Scientist: The starting design is a nanobody against a bacterial Smr/MutS family protein, or possibly one domain of it.

The target sequence is: MITEPIAADDDALPDDALPLATELDLHHFLPRECADVVAEYVRAAQEAGMSVVRIIHGKGTGALRRTVHAVLERHPAVRAYRLADDRSGWGATLVELLPA

The nanobody sequence is: QVQLVESGGGLVQAGGSLRLSCAASGRIFSSTVIGWFRQAPGKEREFVAAILWSRGITYYADSVKGRFTISRDNAKNTVYLQMNSLKPEDTAVYYCAAFSIGINPDDVGELAYWGQGTQVTVSS

Structure prediction before any mutation:
């Protein structure tokens, strides 16, 4: 029944891991939680071997975009980031990841 | 290969409360979200609430905000759904599911591991 408590080492995503999307849409989360969500997603994406991911934050007032960019600026897994072009909309940020 | 077992369903009167449990076993990753979905007869399955395993971050469908609370007990590897102010339209089979952060809960499908479900019936 319960064989693996939450304390298992989860820094890496082995072959039997759940699929991770290459994009994260923040609209489900409260604004105050988004920094932590982005940090966890970026770490997981790096461990999954992804090179580029998208974070969808919306255009709005720019507050969520600034929160996302602040996290990315200090995140050890991030090589670079930039706003998406008009096809993707300024409601998203493209993130280039360092290898794990 | 996470395995999920739901419990706590039953028959309850409108206005009443019920707590569902989802016991998780197997390997659970920090990016895993455990959530609740429900399916009423003749309707599509819909997202209810979810919690990010590593950080305890919660999110809810609009239809249940203020009435339902999702929580986690780390020692028991169990996620709970506290359902208050129940209405007949909350009647459904409730499923626990595990999926990765970033997956849209409105389109999870085969991207999740699913439990077998527990029936909640709210009488008027």
């Amino acid at each position: 029944m319960i064989t693996e408590p939450i304390a298992a080492d989860d820094d890496a995503l082995p072959d039997d891991a759940l699929p991770l999307a290459t994009e994260l849409d923040l609209h489900h989360f409260l604004p105050r939680e988004c920094a932590d969500v982005v940090a966890e997603y970026v770490r997981a994406a790096q461990e999954a071997g992804m090179s580029v991911v998208r974070i969808i934050h919306g255009k709005g007032t720019g507050a969520l975009r600034r929160t996302v960019h602040a996290v990315l600026e200090r995140h050890p897994a991030v090589r670079a980031y930039r706003l998406a072009d008009d096809r993707s909309g300024w409601g998203a940020t493209l993130v280039e990841l360092l290898p794990a | 290969q996470v395995q999920l077992v739901e419990s706590g369903g039953g028959l309850v009167q409108a206005g009443g409360s019920l707590r569902l449990s989802c016991a998780a076993s197997g390997r659970i990753f920090s990016s895993t979200v455990i959530g609740w979905f429900r399916q009423a007869p003749g309707k599509e399955r819909e997202f209810v609430a979810a919690i990010l395993w590593s950080r305890g971050i919660t999110y809810y469908a609009d239809s249940v905000k203020g009435r339902f609370t999702i929580s986690r007990d780390n020692a028991k590897n169990t996620v709970y759904l506290q359902m208050n102010s129940l209405k007949p339209e909350d009647t459904a089979v409730y499923y626990c599911a595990a999926f990765s952060i970033g997956i849209n809960p409105d389109d999870v499908g085969e991207l999740a591991y699913w439990g077998q479900g527990t029936q909640v019936t709210v009488s008027s």

How does it sit?

Colleague: All structures and binding outcomes here are computed, not measured. Numbering runs sequentially along each chain, without an antibody scheme.

CDR1's S30 hydrogen-bonds to target E40 and R43, and the binder's F29 meets target A17. In CDR2, R55 forms a salt bridge with target D36, I57 touches target F29, E33 and V37, and Y59 rests on target H28 and F29. In CDR3, I101 lies against target F29, V37 and Y41, and P105 against H28. The binder's S100, I103, L111 and Y113 line the target loop from L18 to A21.

Scientist: What do S54L and R55K do in CDR2?

Colleague: They are predicted to improve binding greatly and become the baseline. Serine 54 only grazed target E40, whereas leucine lies against D36 and E40, and lysine keeps the salt bridge to D36. The pose shifts: the binder's S31 and I101 gain contact with E40, while S30 loses its bond to R43. Leucine plausibly covers the nonpolar stems of those acidic side chains, though this step cannot divide the credit.

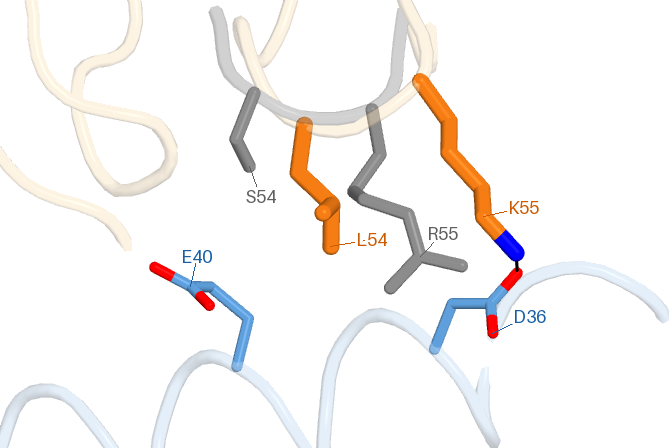
S54L and R55K beside target D36 and E40, with old side chains gray, new ones orange and target residues blue. In every panel, a dashed line is a polar contact in that particular model; the text follows the consensus of the predictions, so the two can differ.

Scientist: What about S31Q, Y59V and I103V?

Colleague: That variant is far inferior by the score. In the baseline, S31 makes a backbone hydrogen bond with target E40, Y59 covers target H28 and F29, and I103 touches target A21. The variant cannot be placed reliably, so its contacts are unknown. The smaller valines may give up nonpolar surface, but any of the substitutions could be responsible.

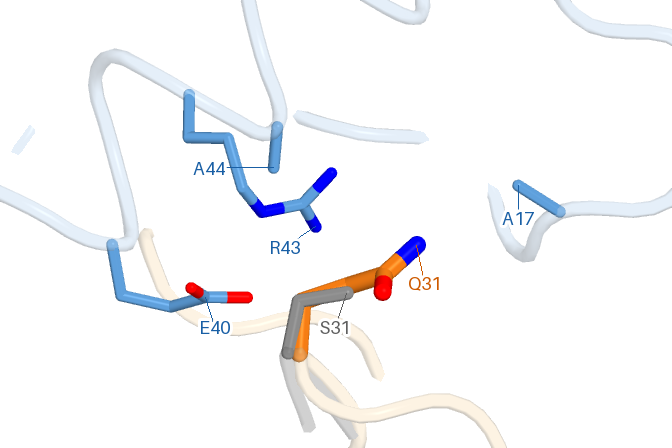
S31Q near target A17, E40, R43 and A44, with the variant laid onto the earlier pose.

Scientist: And D107K, in CDR3?

Colleague: It is predicted to be neutral, so the baseline stays. Neither side chain keeps contact with the target, which probably explains why reversing the charge matters so little.

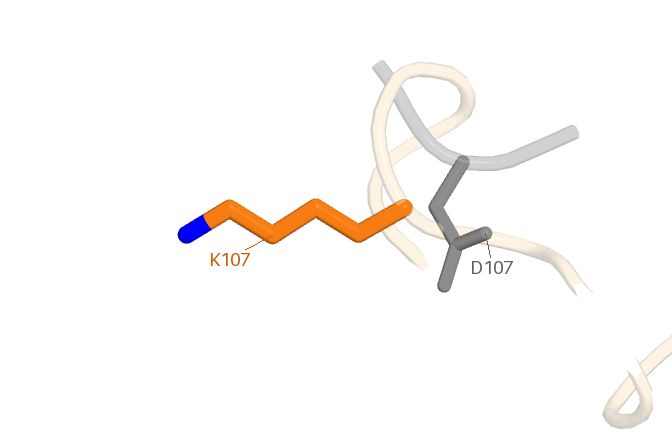
D107K, with no target residue close enough to draw.

Scientist: Suppose K55G, S100G and N104T go in together.

Colleague: They are predicted to impair binding severely. Glycine 55 loses the salt bridge to target D36. Serine 100 hydrogen-bonded to the backbone of target L18 and P19 and touched L20, while glycine only skims them. Position 104 trades faint contact with target H27 and H28 for faint contact with I2. The glycines look the likelier cause, since both remove interacting side chains.

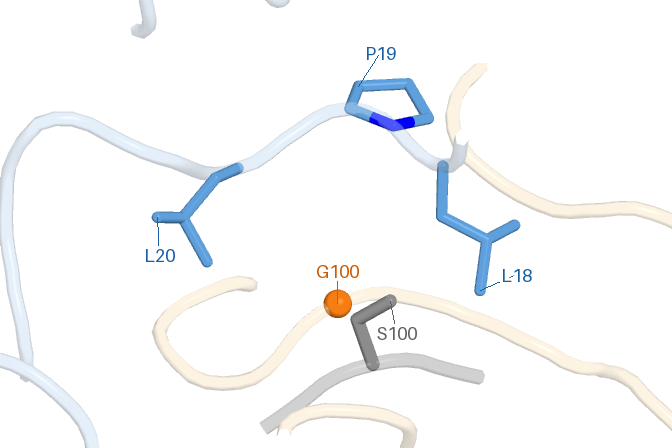
S100G beside target L18, P19 and L20.

Scientist: What does S100G do alone?

Colleague: It is predicted to be deleterious, though less so than the trio. The hold on the target loop fades again. Some CDR1 contacts appear, but the binder's S31, L54 and I101 lose their packing with target E40, D36 and V37, respectively. A side chain at 100 may help seat the whole interface, and the earlier, larger loss suggests an added cost from K55G or N104T.

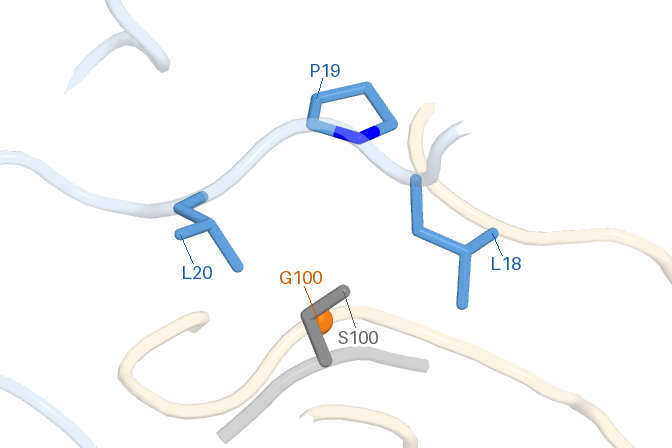
The lone S100G substitution beside target L18, P19 and L20.

Scientist: How do S31H, K55Y and S100L fare?

Colleague: By the score, they are far inferior. Histidine 31 hydrogen-bonds to target E40 and E47 and touches A44. Leucine 100 meets target L18 and L20 but lacks serine's hydrogen bonds. Tyrosine 55 gives up the D36 salt bridge and only brushes E40. The new contacts apparently cannot offset what is lost, though no single cause is isolated.

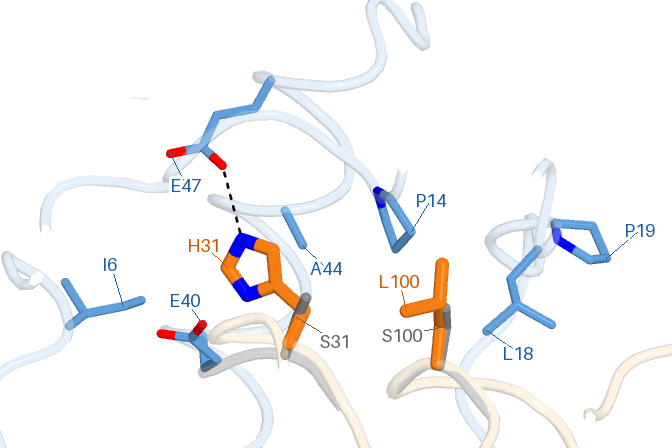
S31H and S100L with target I6, P14, L18, P19, E40, A44 and E47, the old binder laid onto the new pose.

Scientist: What happens with I57F, in CDR2?

Colleague: It is predicted to improve binding and joins the baseline. Isoleucine touched target F29 and E33, and phenylalanine extends that to D36 and V37. The broad ring seems to cover the patch between loop and helix more fully. The binder's L52 also gains contact with target F29, and its Q1 with target D16.

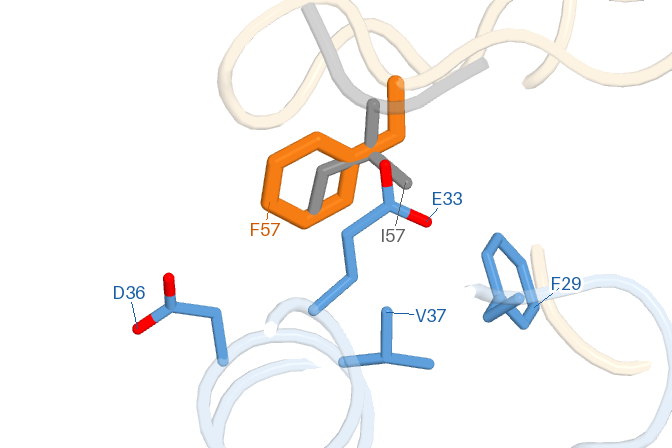
I57F among target F29, E33, D36 and V37.

Scientist: And L52T with P105H?

Colleague: The pair is predicted to be strongly deleterious. Threonine 52 still touches target F29, but histidine 105 scarcely reaches target H28, where proline sat snugly. The binder's S30 and S31 also lose their hydrogen bonds to target E40. Proline's rigid ring may shape CDR3, or the more polar threonine may suit the aromatic target F29 poorly.

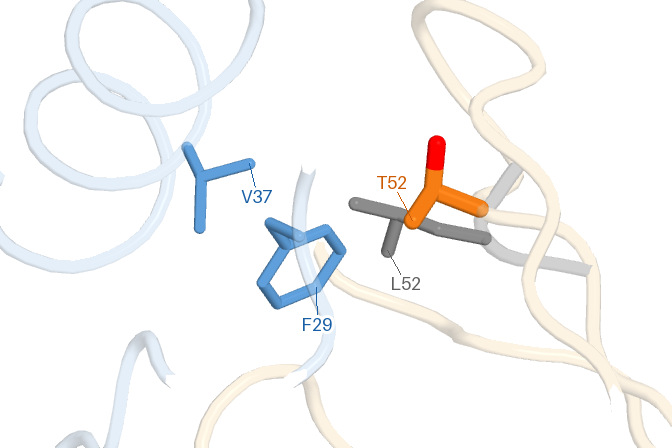
L52T near target F29 and V37.

Scientist: Take S100A, D107K and E110D, all in CDR3.

Colleague: Together they are predicted to be neutral, and none is kept. Alanine 100 loses the hydrogen bond to target P19's backbone but still touches L20. Positions 107 and 110 stay clear of the target. Set beside glycine's result, this suggests that a small side chain against L20 matters more than the hydroxyl.

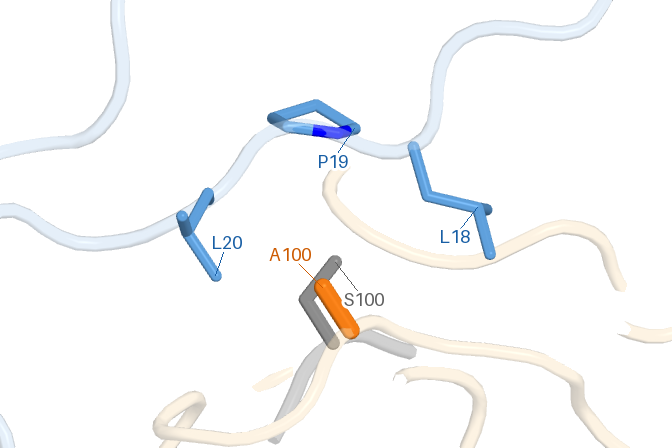
S100A beside target L18, P19 and L20.

Scientist: What of R27Q, F29L and L52I in the binder?

Colleague: That design is inferior by the score. Glutamine 27 loses arginine's faint contact with target D16, binder position 29 has no lasting contact in either form, and isoleucine 52 still meets target F29. These contacts do little to explain the drop.

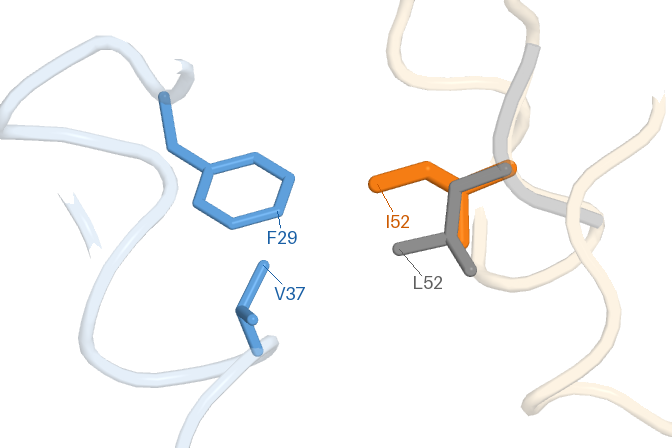
L52I near target F29 and V37.

Scientist: How about L111I on its own?

Colleague: It is predicted to impair binding. Leucine in this CDR3 position rests against target P19, and isoleucine loses that contact. Branching nearer the backbone may spoil the fit, at least with these neighbors.

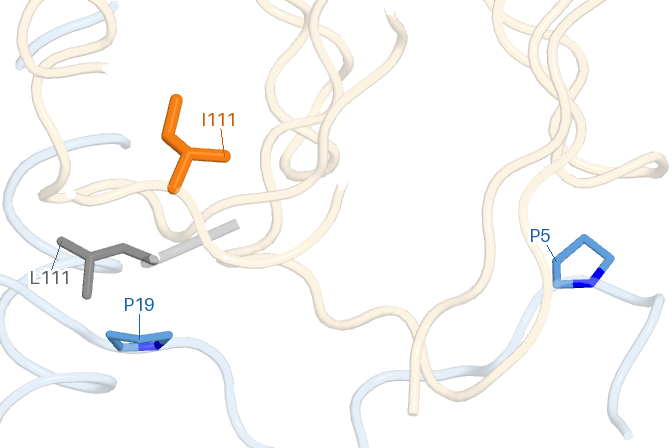
L111I near target P5 and P19.

Scientist: What do R27Q, I101E and Y113F give?

Colleague: A variant that is far inferior by the score. It has no dependable modelled placement, so only the old contacts are known: R27 grazed target D16, Y113 touched target L18, and I101 nestled against target V37, E40 and Y41. Glutamate would put a negative charge on a largely nonpolar patch beside E40, making I101E a suspect, although it is not isolated.

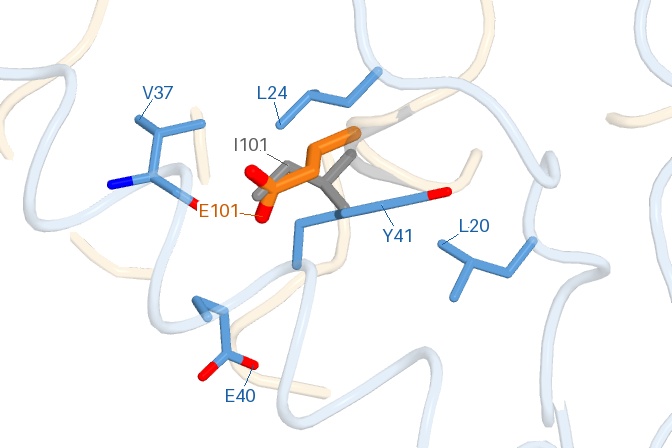
I101E with target L20, L24, V37, E40 and Y41, the variant laid onto the earlier pose.

Scientist: And V33T, S100A and L111I?

Colleague: The combination is predicted to be beneficial and becomes the baseline. Position 33, in CDR1, makes no lasting target contact either way. Alanine 100 keeps target L20 without the hydrogen bond, and isoleucine 111 again loses P19. Now, however, the binder's A112 takes up P19 and its T32 reaches L18, while Q1 loses its packing with D16. Such repacking may explain why a substitution unfavorable alone is accommodated here, but no one change can take the credit.

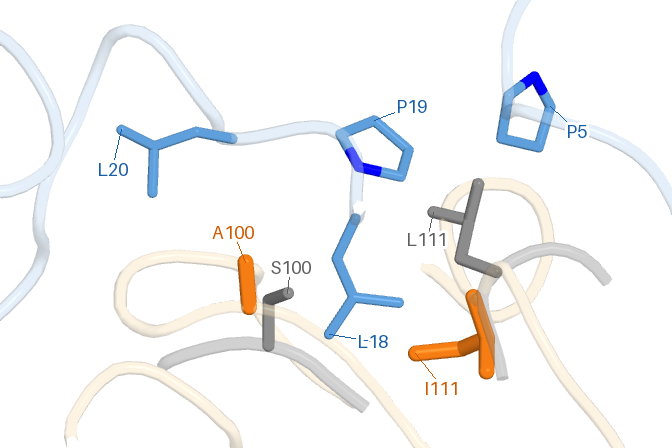
S100A and L111I with target P5, L18, P19 and L20.

Scientist: What follows from L54S, K55G and F57I?

Colleague: They are predicted to impair binding sharply. Serine 54 hydrogen-bonds to target E40 in place of leucine's packing, glycine 55 loses the D36 salt bridge, and isoleucine 57 loses target F29. The binder's S31 also lets go of E40, and I101 of V37. CDR2 appears to support contacts beyond its own.

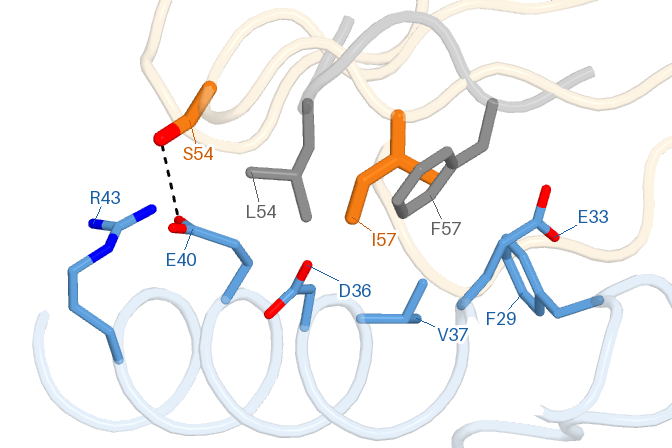
F57I and L54S with target F29, E33, D36, V37, E40 and R43.

Scientist: Consider T32S, L54E and I101P.

Colleague: That set is predicted to be highly deleterious. The binder's T32 touched target L18, L54 covered D36 and E40, and I101 met V37, E40 and Y41. No trustworthy pose emerges for comparison. Glutamate 54 might be repelled by the acidic helix, and proline could distort CDR3 while removing isoleucine's packing.

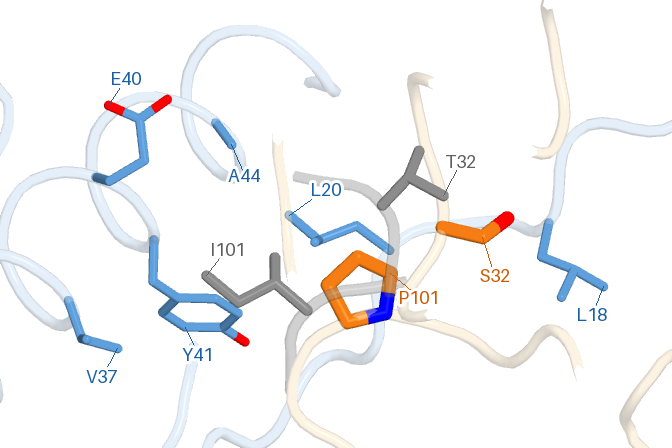
I101P and T32S with target L18, L20, V37, E40, Y41 and A44.

Scientist: What about S30I with I101Y?

Colleague: The score rates it far inferior, and its placement is uncertain. Isoleucine cannot make serine 30's side-chain hydrogen bond to target E40, and tyrosine may be too bulky for I101's place against target V37 and Y41. Either could account for the result.

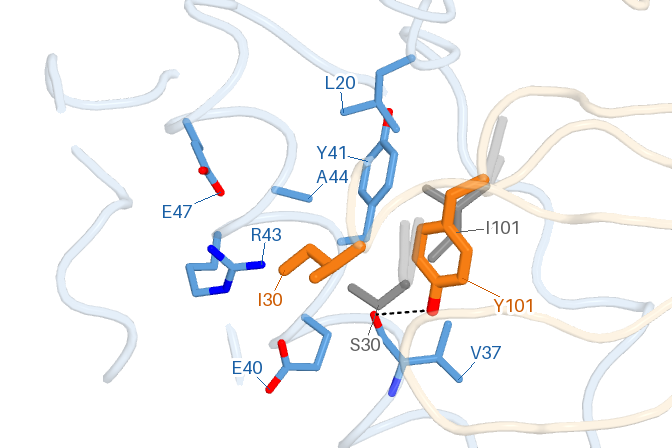
I101Y and S30I with target L20, V37, E40, Y41, R43, A44 and E47.

Scientist: Which design is best overall?

Colleague: The one carrying V33T, S54L, R55K, I57F, S100A and L111I. It is far superior to the start by the score, with a confidently predicted interface.

Its sequence is: QVQLVESGGGLVQAGGSLRLSCAASGRIFSSTTIGWFRQAPGKEREFVAAILWLKGFTYYADSVKGRFTISRDNAKNTVYLQMNSLKPEDTAVYYCAAFAIGINPDDVGEIAYWGQGTQVTVSS

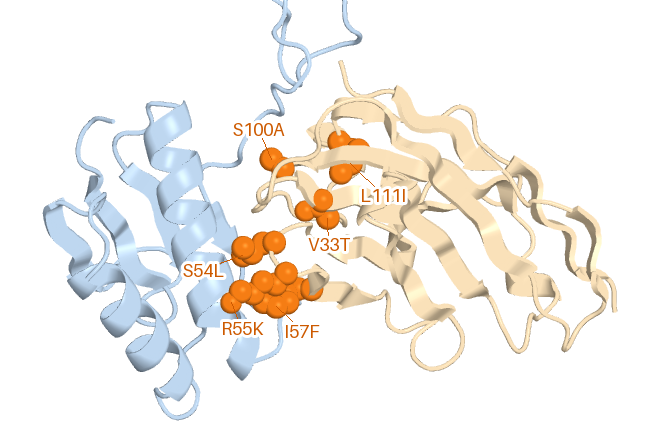
The whole final complex, with the target pale blue, the binder pale orange and side chains that differ from the start as orange spheres.

Scientist: So what does this target want from a binder?

Colleague: The predictions favor nonpolar cover over its helix, with well-placed polar partners. That means leucine at binder position 54 across target D36 and E40, a positive side chain at 55 for D36, and an aromatic ring at 57 spanning target F29 and the helix. They favor keeping I101 against target V37 and Y41, serines 30 and 31 beside E40, and L52, Y59 and P105 around target H28 and F29. Along the target's L18 to A21 loop, they favor serine or alanine at binder position 100 and continued contact with P19, from L111 or A112.

Avoid glycine at 100, and L111I alone. Losing the charge at 55, placing acids at 54 or 101, and putting proline or tyrosine at 101 also look unfavorable, though those lessons come only from combined substitutions.